Researcher: The target is a bacterial antibiotic biosynthesis monooxygenase: MAFALIARWVARDGEQEAVLAALGALAEPSRAEPGCLQWEAHRDLDDHRAFVLYERYRDREAYEAHLASAHFERYARGDALDRLERRERQMLEPLGL

The starting minibinder is: MPRLSAAQKRRIRQALRRVRRWKRERRMSPGDAAVFAQMAEARRLLGLSVVDDSEESIEAALR

The predicted pose of the binder on its target:
């Protein structure tokens, strides 16, 4: 069953450009995953430290494969996640409208 | 349930040290990309939830 998520990553002061660079490195490998249907990152226009990701996966196993990937380990766990002061994730059911 | 071998534990500890060095120095050395694949596999081998992002959970599981 397909599902989506919105993730909000808020960098600590002075870390936002490094978080942006890590997101840039994640984009192509994430989109290349067989089960990744959509992966998009955005910068909050009102808070330049905040980034919003919209991601869609074929099913939960595909999302878990993304989290288990070498690129997630390298650019998220090994880099961006340690630069955040806040991290939020909301799982969503696509309504197909 | 199978336990990790001493060799597997050594490889995971070595990978953790390389990741921590990279985080401290903010530089990728040759071969560092492979260590992140080893870290991803380590979380799987240790039975850690894929949403558990802490290195402390890996260390605790190795004890």
């Amino acid at each position: 069953m397909a599902f989506a998520l919105i993730a909000r990553w808020v960098a600590r002061d002075g870390e936002q450009e490094a978080v942006l660079a890590a997101l840039g490195a994640l984009a192509e490998p994430s989109r290349a995953e067989p089960g990744c249907l959509q992966w998009e990152a955005h910068r909050d226009l009102d808070d330049h430290r905040a980034f919003v990701l919209y991601e869609r996966y074929r099913d939960r196993e595909a999302y878990e494969a993304h989290l288990a990937s070498a690129h997630f380990e390298r650019y998220a766990r090994g880099d961006a996640l340690d630069r955040l002061e806040r991290r939020e994730r909301q799982m969503l059911e696509p309504l197909g409208l | 349930m199978p336990r990790l071998s001493a060799a597997q534990k050594r490889r995971i500890r070595q990978a953790l040290r390389r990741v921590r060095r990279w985080k401290r120095e903010r530089r990728m050395s040759p071969g560092d990309a492979a260590v992140f694949a080893q870290m991803a596999e380590a979380r799987r081998l240790l039975g850690l939830s894929v949403v558990d992002d802490s290195e402390e959970s890996i260390e605790a599981a190795l004890r």

Modeller: All structures and outcomes here are computed predictions, not laboratory measurements.

Researcher: With the starting binder as the template, what does p.Phe36Ser do in helix 2?

Modeller: It ranks worse. A large aromatic ring gives way to a small polar group, so lost hydrophobic surface may matter. Neither binder is placed reliably on the target, however, so no contact can be blamed.

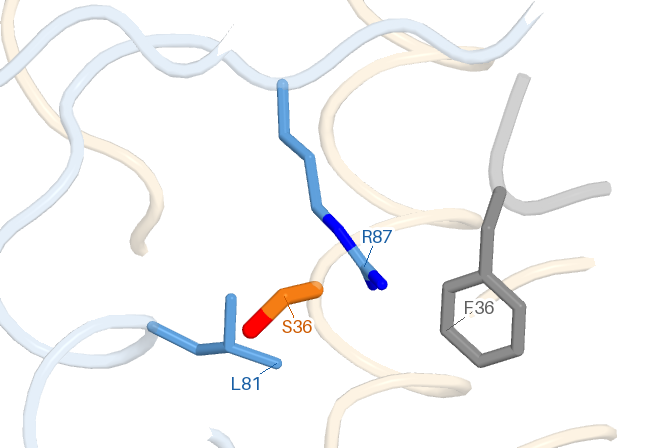
The p.Phe36Ser site, with the old binder overlaid on the new pose, shows the old side chain in gray, the new in orange, and target Leu81 and Arg87 in blue. Dashes in these pictures mark polar contacts in a single prediction; only those that persist from model to model count as bonds in the text.

Researcher: And p.Lys23Ile, in helix 1?

Modeller: The predicted effect is negative. A flexible, positive side chain becomes branched and nonpolar, and the docking stays uncertain.

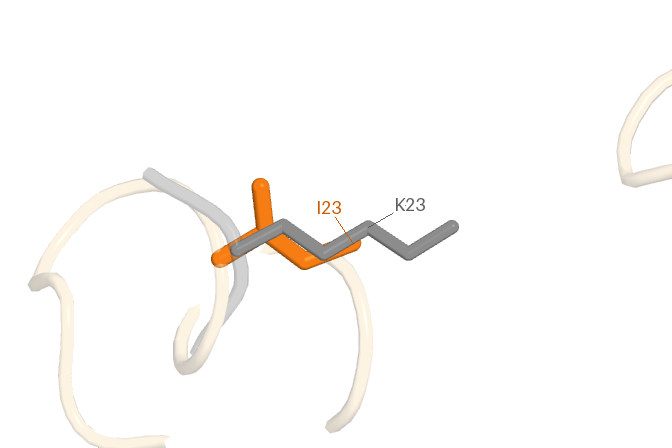
For p.Lys23Ile, the old binder is overlaid on the new pose, with no target residue near enough to draw.

Researcher: What about p.Phe36His?

Modeller: This candidate is less likely to bind, by the model. Histidine keeps a ring, but a smaller, more polar one, and no dependable binding arrangement emerges.

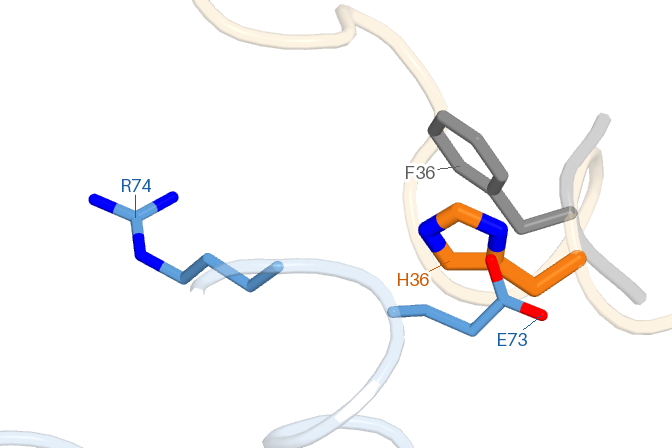
Target Glu73 and Arg74 appear beside p.Phe36His, with the old binder overlaid on the new pose.

Researcher: How does p.Lys23Arg fare?

Modeller: It is a predicted loss. Arginine keeps the positive charge on a bulkier tip, so charge alone seems insufficient, though there are no trustworthy contacts to consult.

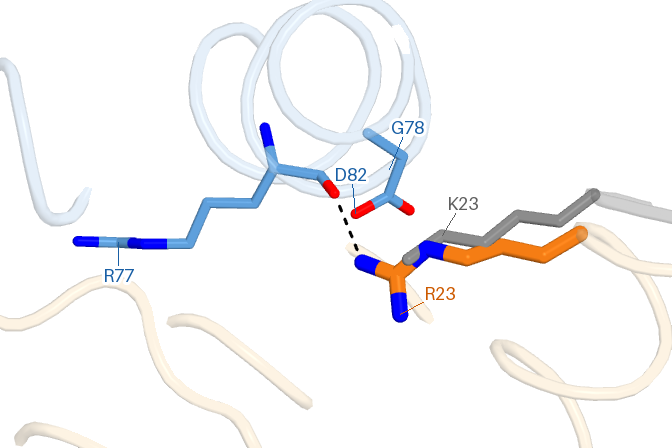
The p.Lys23Arg site is shown with target Arg77, Gly78 and Asp82.

Researcher: And p.Lys23Glu?

Modeller: Reversing the charge ranks worse, with the placement still unresolved. Lysine stays, having outranked nonpolar, basic and acidic replacements.

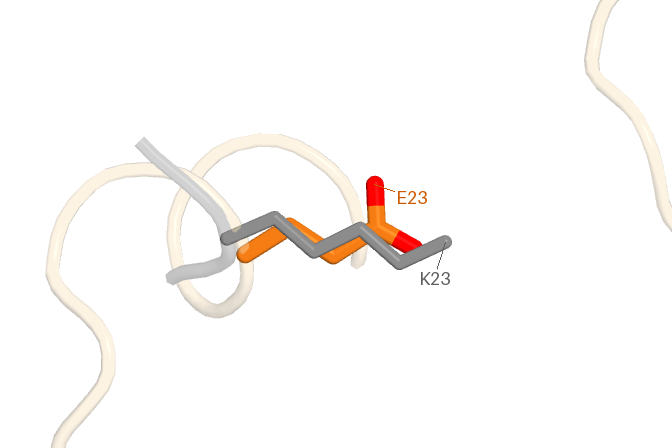
No target residue is close enough to draw at p.Lys23Glu, where the old binder is overlaid on the new pose.

Researcher: What does p.Ala40Asn do in helix 2?

Modeller: Its predicted effect is negative. Asparagine is larger and less suited to a helix than alanine. Either could matter, but the docking is too uncertain to tell.

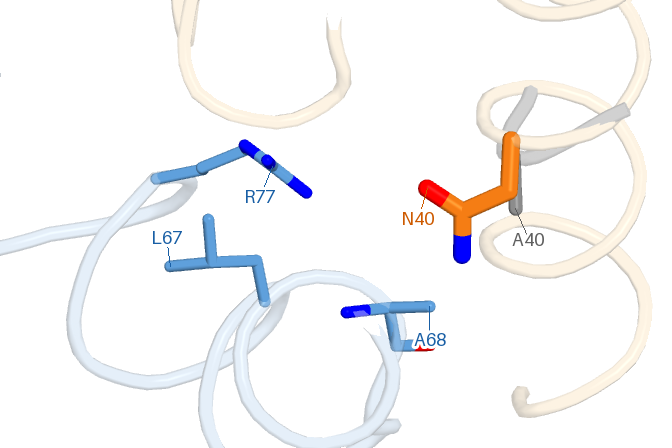
Target Leu67, Ala68 and Arg77 accompany p.Ala40Asn, with the old binder overlaid on the new pose.

Researcher: How about p.Phe36Leu?

Modeller: It ranks worse, again without a settled position on the target. Leucine is hydrophobic too, which suggests that phenylalanine's size or flat shape counts.

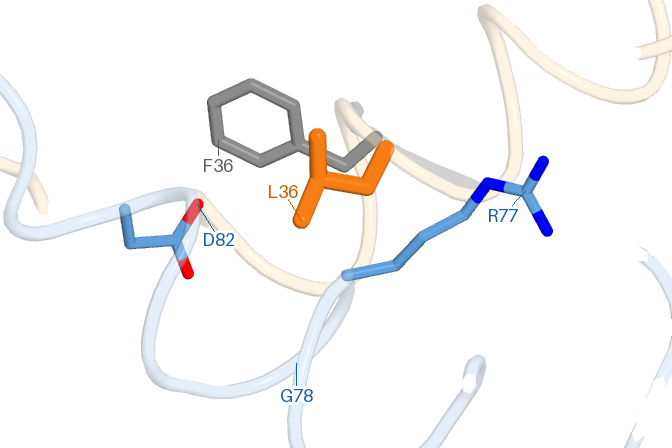
The old binder is overlaid on the p.Phe36Leu pose, near target Arg77, Gly78 and Asp82.

Researcher: And p.Phe36Tyr?

Modeller: That is a predicted loss, with no reliable contacts to explain it. Tyrosine adds only a hydroxyl, so this position appears to prefer a wholly nonpolar ring.

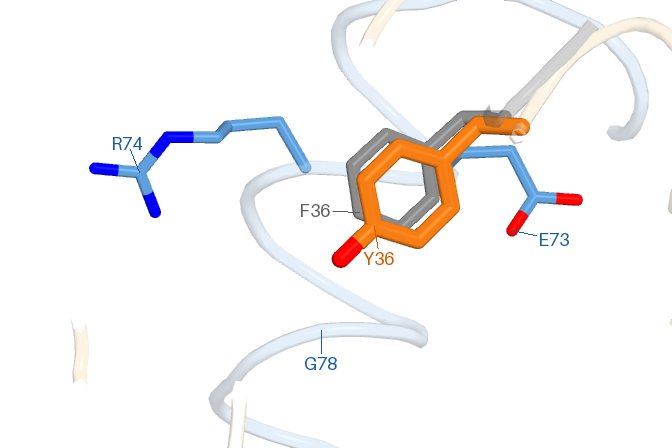
The p.Phe36Tyr site appears with target Glu73, Arg74 and Gly78, the old binder overlaid on the new pose.

Researcher: What does p.Glu55Leu do in helix 3?

Modeller: It ranks far better, and this candidate becomes the template. The binder now takes a defined position, yet its Leu55 makes no consistent contact with the target, so direct contacts don't explain the gain. Removing a negative charge or adding a helix-friendly hydrophobic residue might act indirectly, perhaps by steadying the binder's fold.

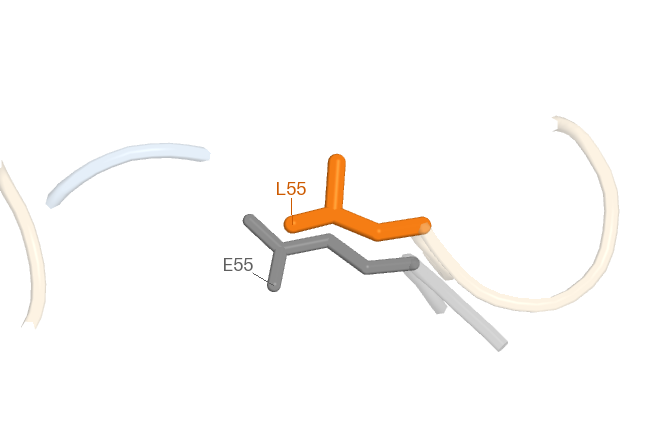
The p.Glu55Leu site has no target residue near enough to draw.

Researcher: On that template, what about p.Phe36Glu?

Modeller: The predicted loss is large. Binder Phe36 rests against target Glu73 and Arg74, and with glutamate the docking becomes uncertain again. The ring probably covers the nonpolar stems of those side chains, whereas a carboxylate could repel Glu73. A close fit for phenylalanine would also account for the other replacements here.

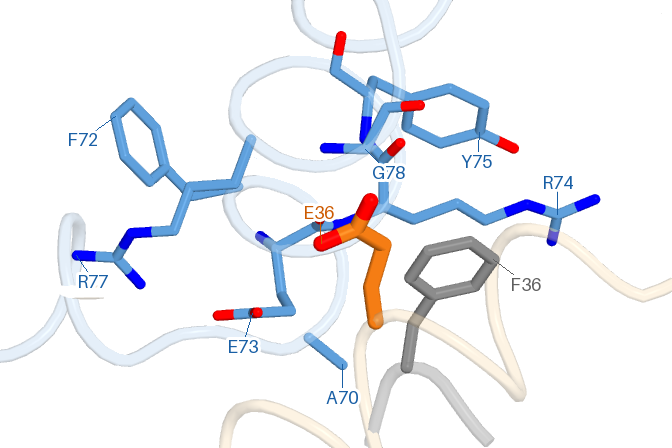
The p.Phe36Glu candidate is overlaid on the earlier pose, among target residues including Glu73, Arg74, Arg77 and Gly78.

Researcher: And p.Val51Glu, in a loop?

Modeller: This candidate is more likely to bind, by the model, and becomes the template. Valine only grazes target Leu67 and Arg89, while glutamate forms a salt bridge with Arg89, on a strand. Trading marginal contact for a complementary charge plausibly explains the gain.

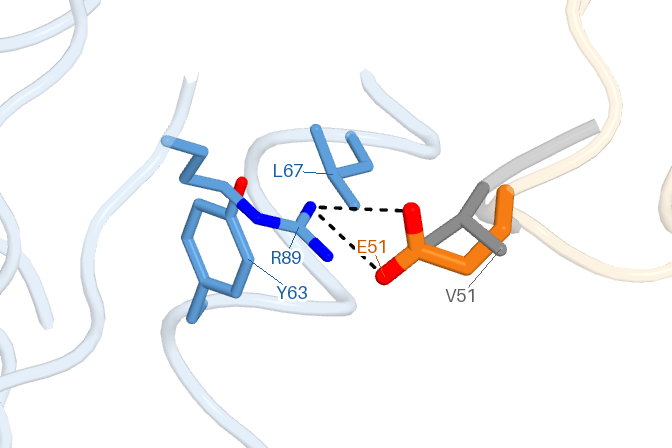
The p.Val51Glu site is shown with target Tyr63, Leu67 and Arg89.

Researcher: How does p.Arg43Trp fare in helix 2?

Modeller: It ranks far worse. Binder Arg43 lies against target Glu73 and Arg77, pairing with Glu73's negative charge despite the nearby positive charge of Arg77. Tryptophan cannot make that salt bridge, which may be why the binder loses its defined placement.

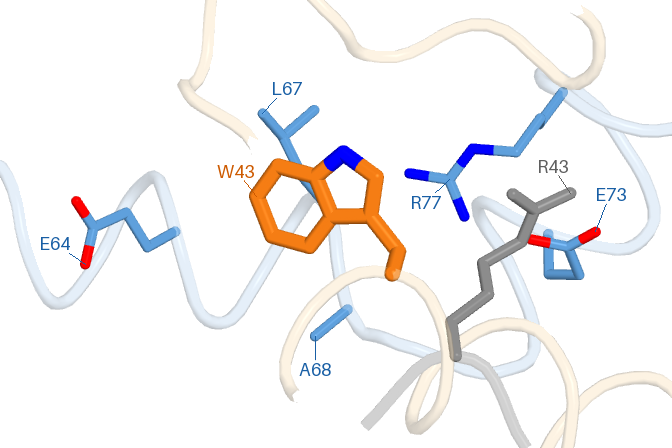
The view of p.Arg43Trp includes target Glu64, Leu67, Ala68, Glu73 and Arg77.

Researcher: What about p.Trp22Ile, in helix 1?

Modeller: It is a predicted gain, and the mutation joins the template. Tryptophan touches target Gly78 and Asp79, while isoleucine has no persistent target contact. Elsewhere, binder Arg26 gains a salt bridge with target Glu15. Removing the bulky ring may let the neighbouring binder loop settle into that pairing.

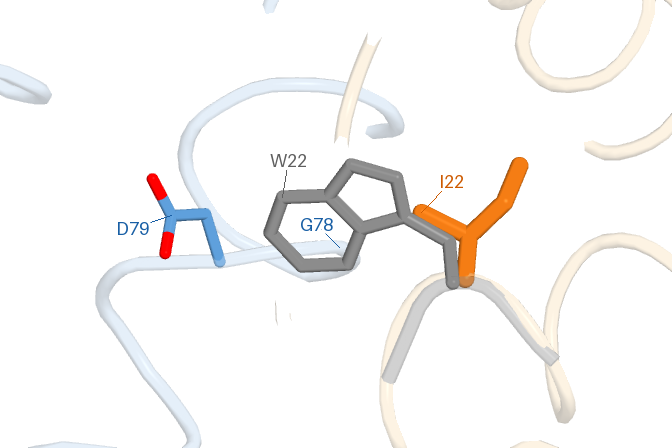
Target Gly78 and Asp79 are drawn beside p.Trp22Ile.

Researcher: And p.Ala40Arg?

Modeller: The predicted effect is strongly negative. Alanine sits against target Glu73. Arginine keeps that contact, reaches target Ser69 and Ala70, and hydrogen-bonds to the backbone of Ala68. Binder Lys23 also gains contact with target Asp82, and binder Glu51 a salt bridge with target Arg60. These additions don't explain the loss, but the bulk may keep helix 2 from seating well.

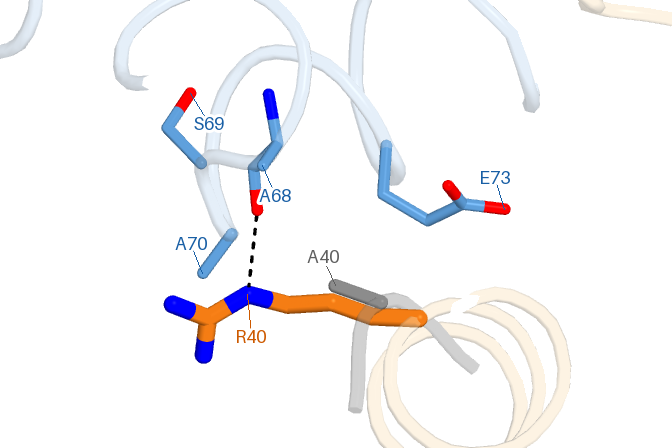
The p.Ala40Arg site is shown with target Ala68, Ser69, Ala70 and Glu73.

Researcher: What does p.Ala40Trp do?

Modeller: It ranks far worse. Tryptophan makes the same local contacts as arginine, and binder Lys23 again meets target Asp82. However, binder Lys23, Met28 and Phe36 lose their packing against target Gly78, Arg74 and Glu73, respectively. All three replacements for alanine are larger and rank worse, suggesting that room is limited.

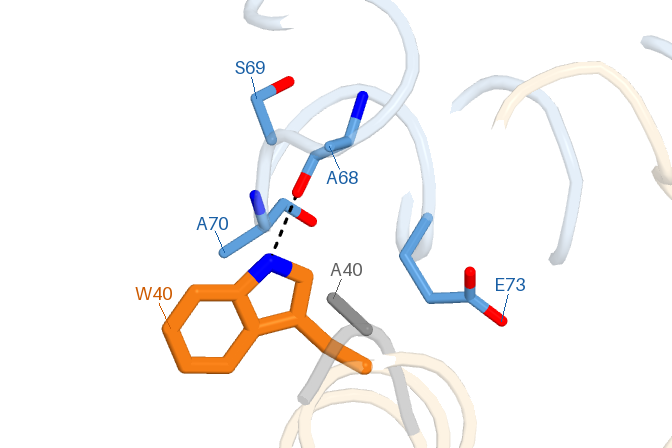
Target Ala68, Ser69, Ala70 and Glu73 appear around p.Ala40Trp.

Researcher: How about p.Met39Ala, also in helix 2?

Modeller: The candidate is less likely to bind, by the model. Both side chains touch target Glu73, but alanine presumably covers less of it than the long, flexible methionine does.

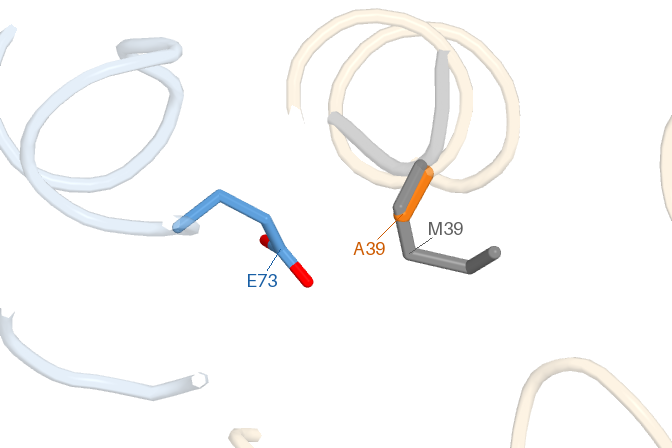
The p.Met39Ala site is drawn with target Glu73.

Researcher: And p.Arg43Asp?

Modeller: That is a large predicted loss. The arginine that pairs with target Glu73 and lies against Arg77 is gone, and the binder no longer docks reliably. Aspartate might seem to suit Arg77, but it is short and could repel Glu73. As with tryptophan, the missing salt bridge is a likely cause.

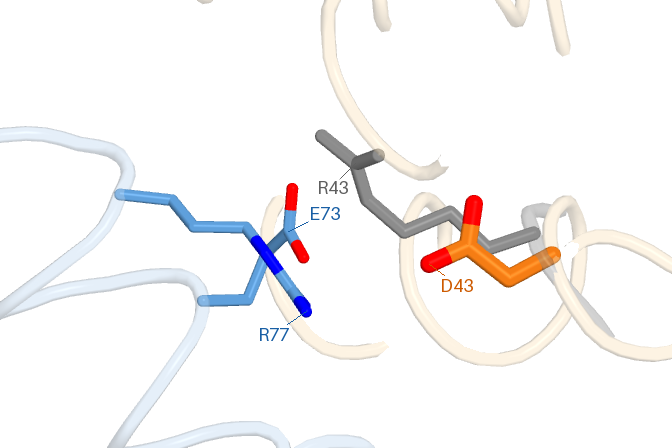
The p.Arg43Asp candidate is overlaid on the earlier pose, beside target Glu73 and Arg77.

Researcher: Which design is best overall?

Modeller: The template carrying p.Trp22Ile + p.Val51Glu + p.Glu55Leu, which ranks far better than the start and has a confidently predicted interface: MPRLSAAQKRRIRQALRRVRRIKRERRMSPGDAAVFAQMAEARRLLGLSVEDDSLESIEAALR

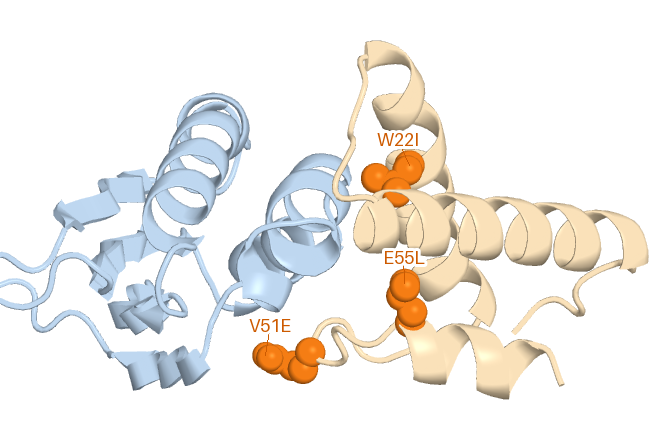
The whole final complex shows the target in pale blue and the binder in pale orange, with the mutated side chains as orange spheres.

Researcher: What does this target want from a binder?

Modeller: The predictions favor close packing by binder helix 2 around target Glu73 and Arg74. That means a nonpolar aromatic ring at 36, methionine's length at 39, a small alanine at 40, and arginine at 43 to pair with Glu73.

Around that core, they favor complementary charges. Binder Lys23 pairs with target Asp82, binder Arg26 with target Glu15, binder Glu51 with target Arg89, and binder Asp53 with target Arg77 and Arg87. In the binder's loops, Met28 and the Ser29 backbone engage target Arg74, while Val50 touches target Glu64 and Leu67 and hydrogen-bonds through its backbone to Arg77. Of these outer positions, only 23 and 51 are probed by mutation.

The predictions also favor isoleucine at 22 and especially leucine at 55, although neither holds a target contact. They disfavor replacing binder Phe36 or Lys23, shortening Met39, enlarging Ala40 even when that adds contacts, and removing the positive charge at 43.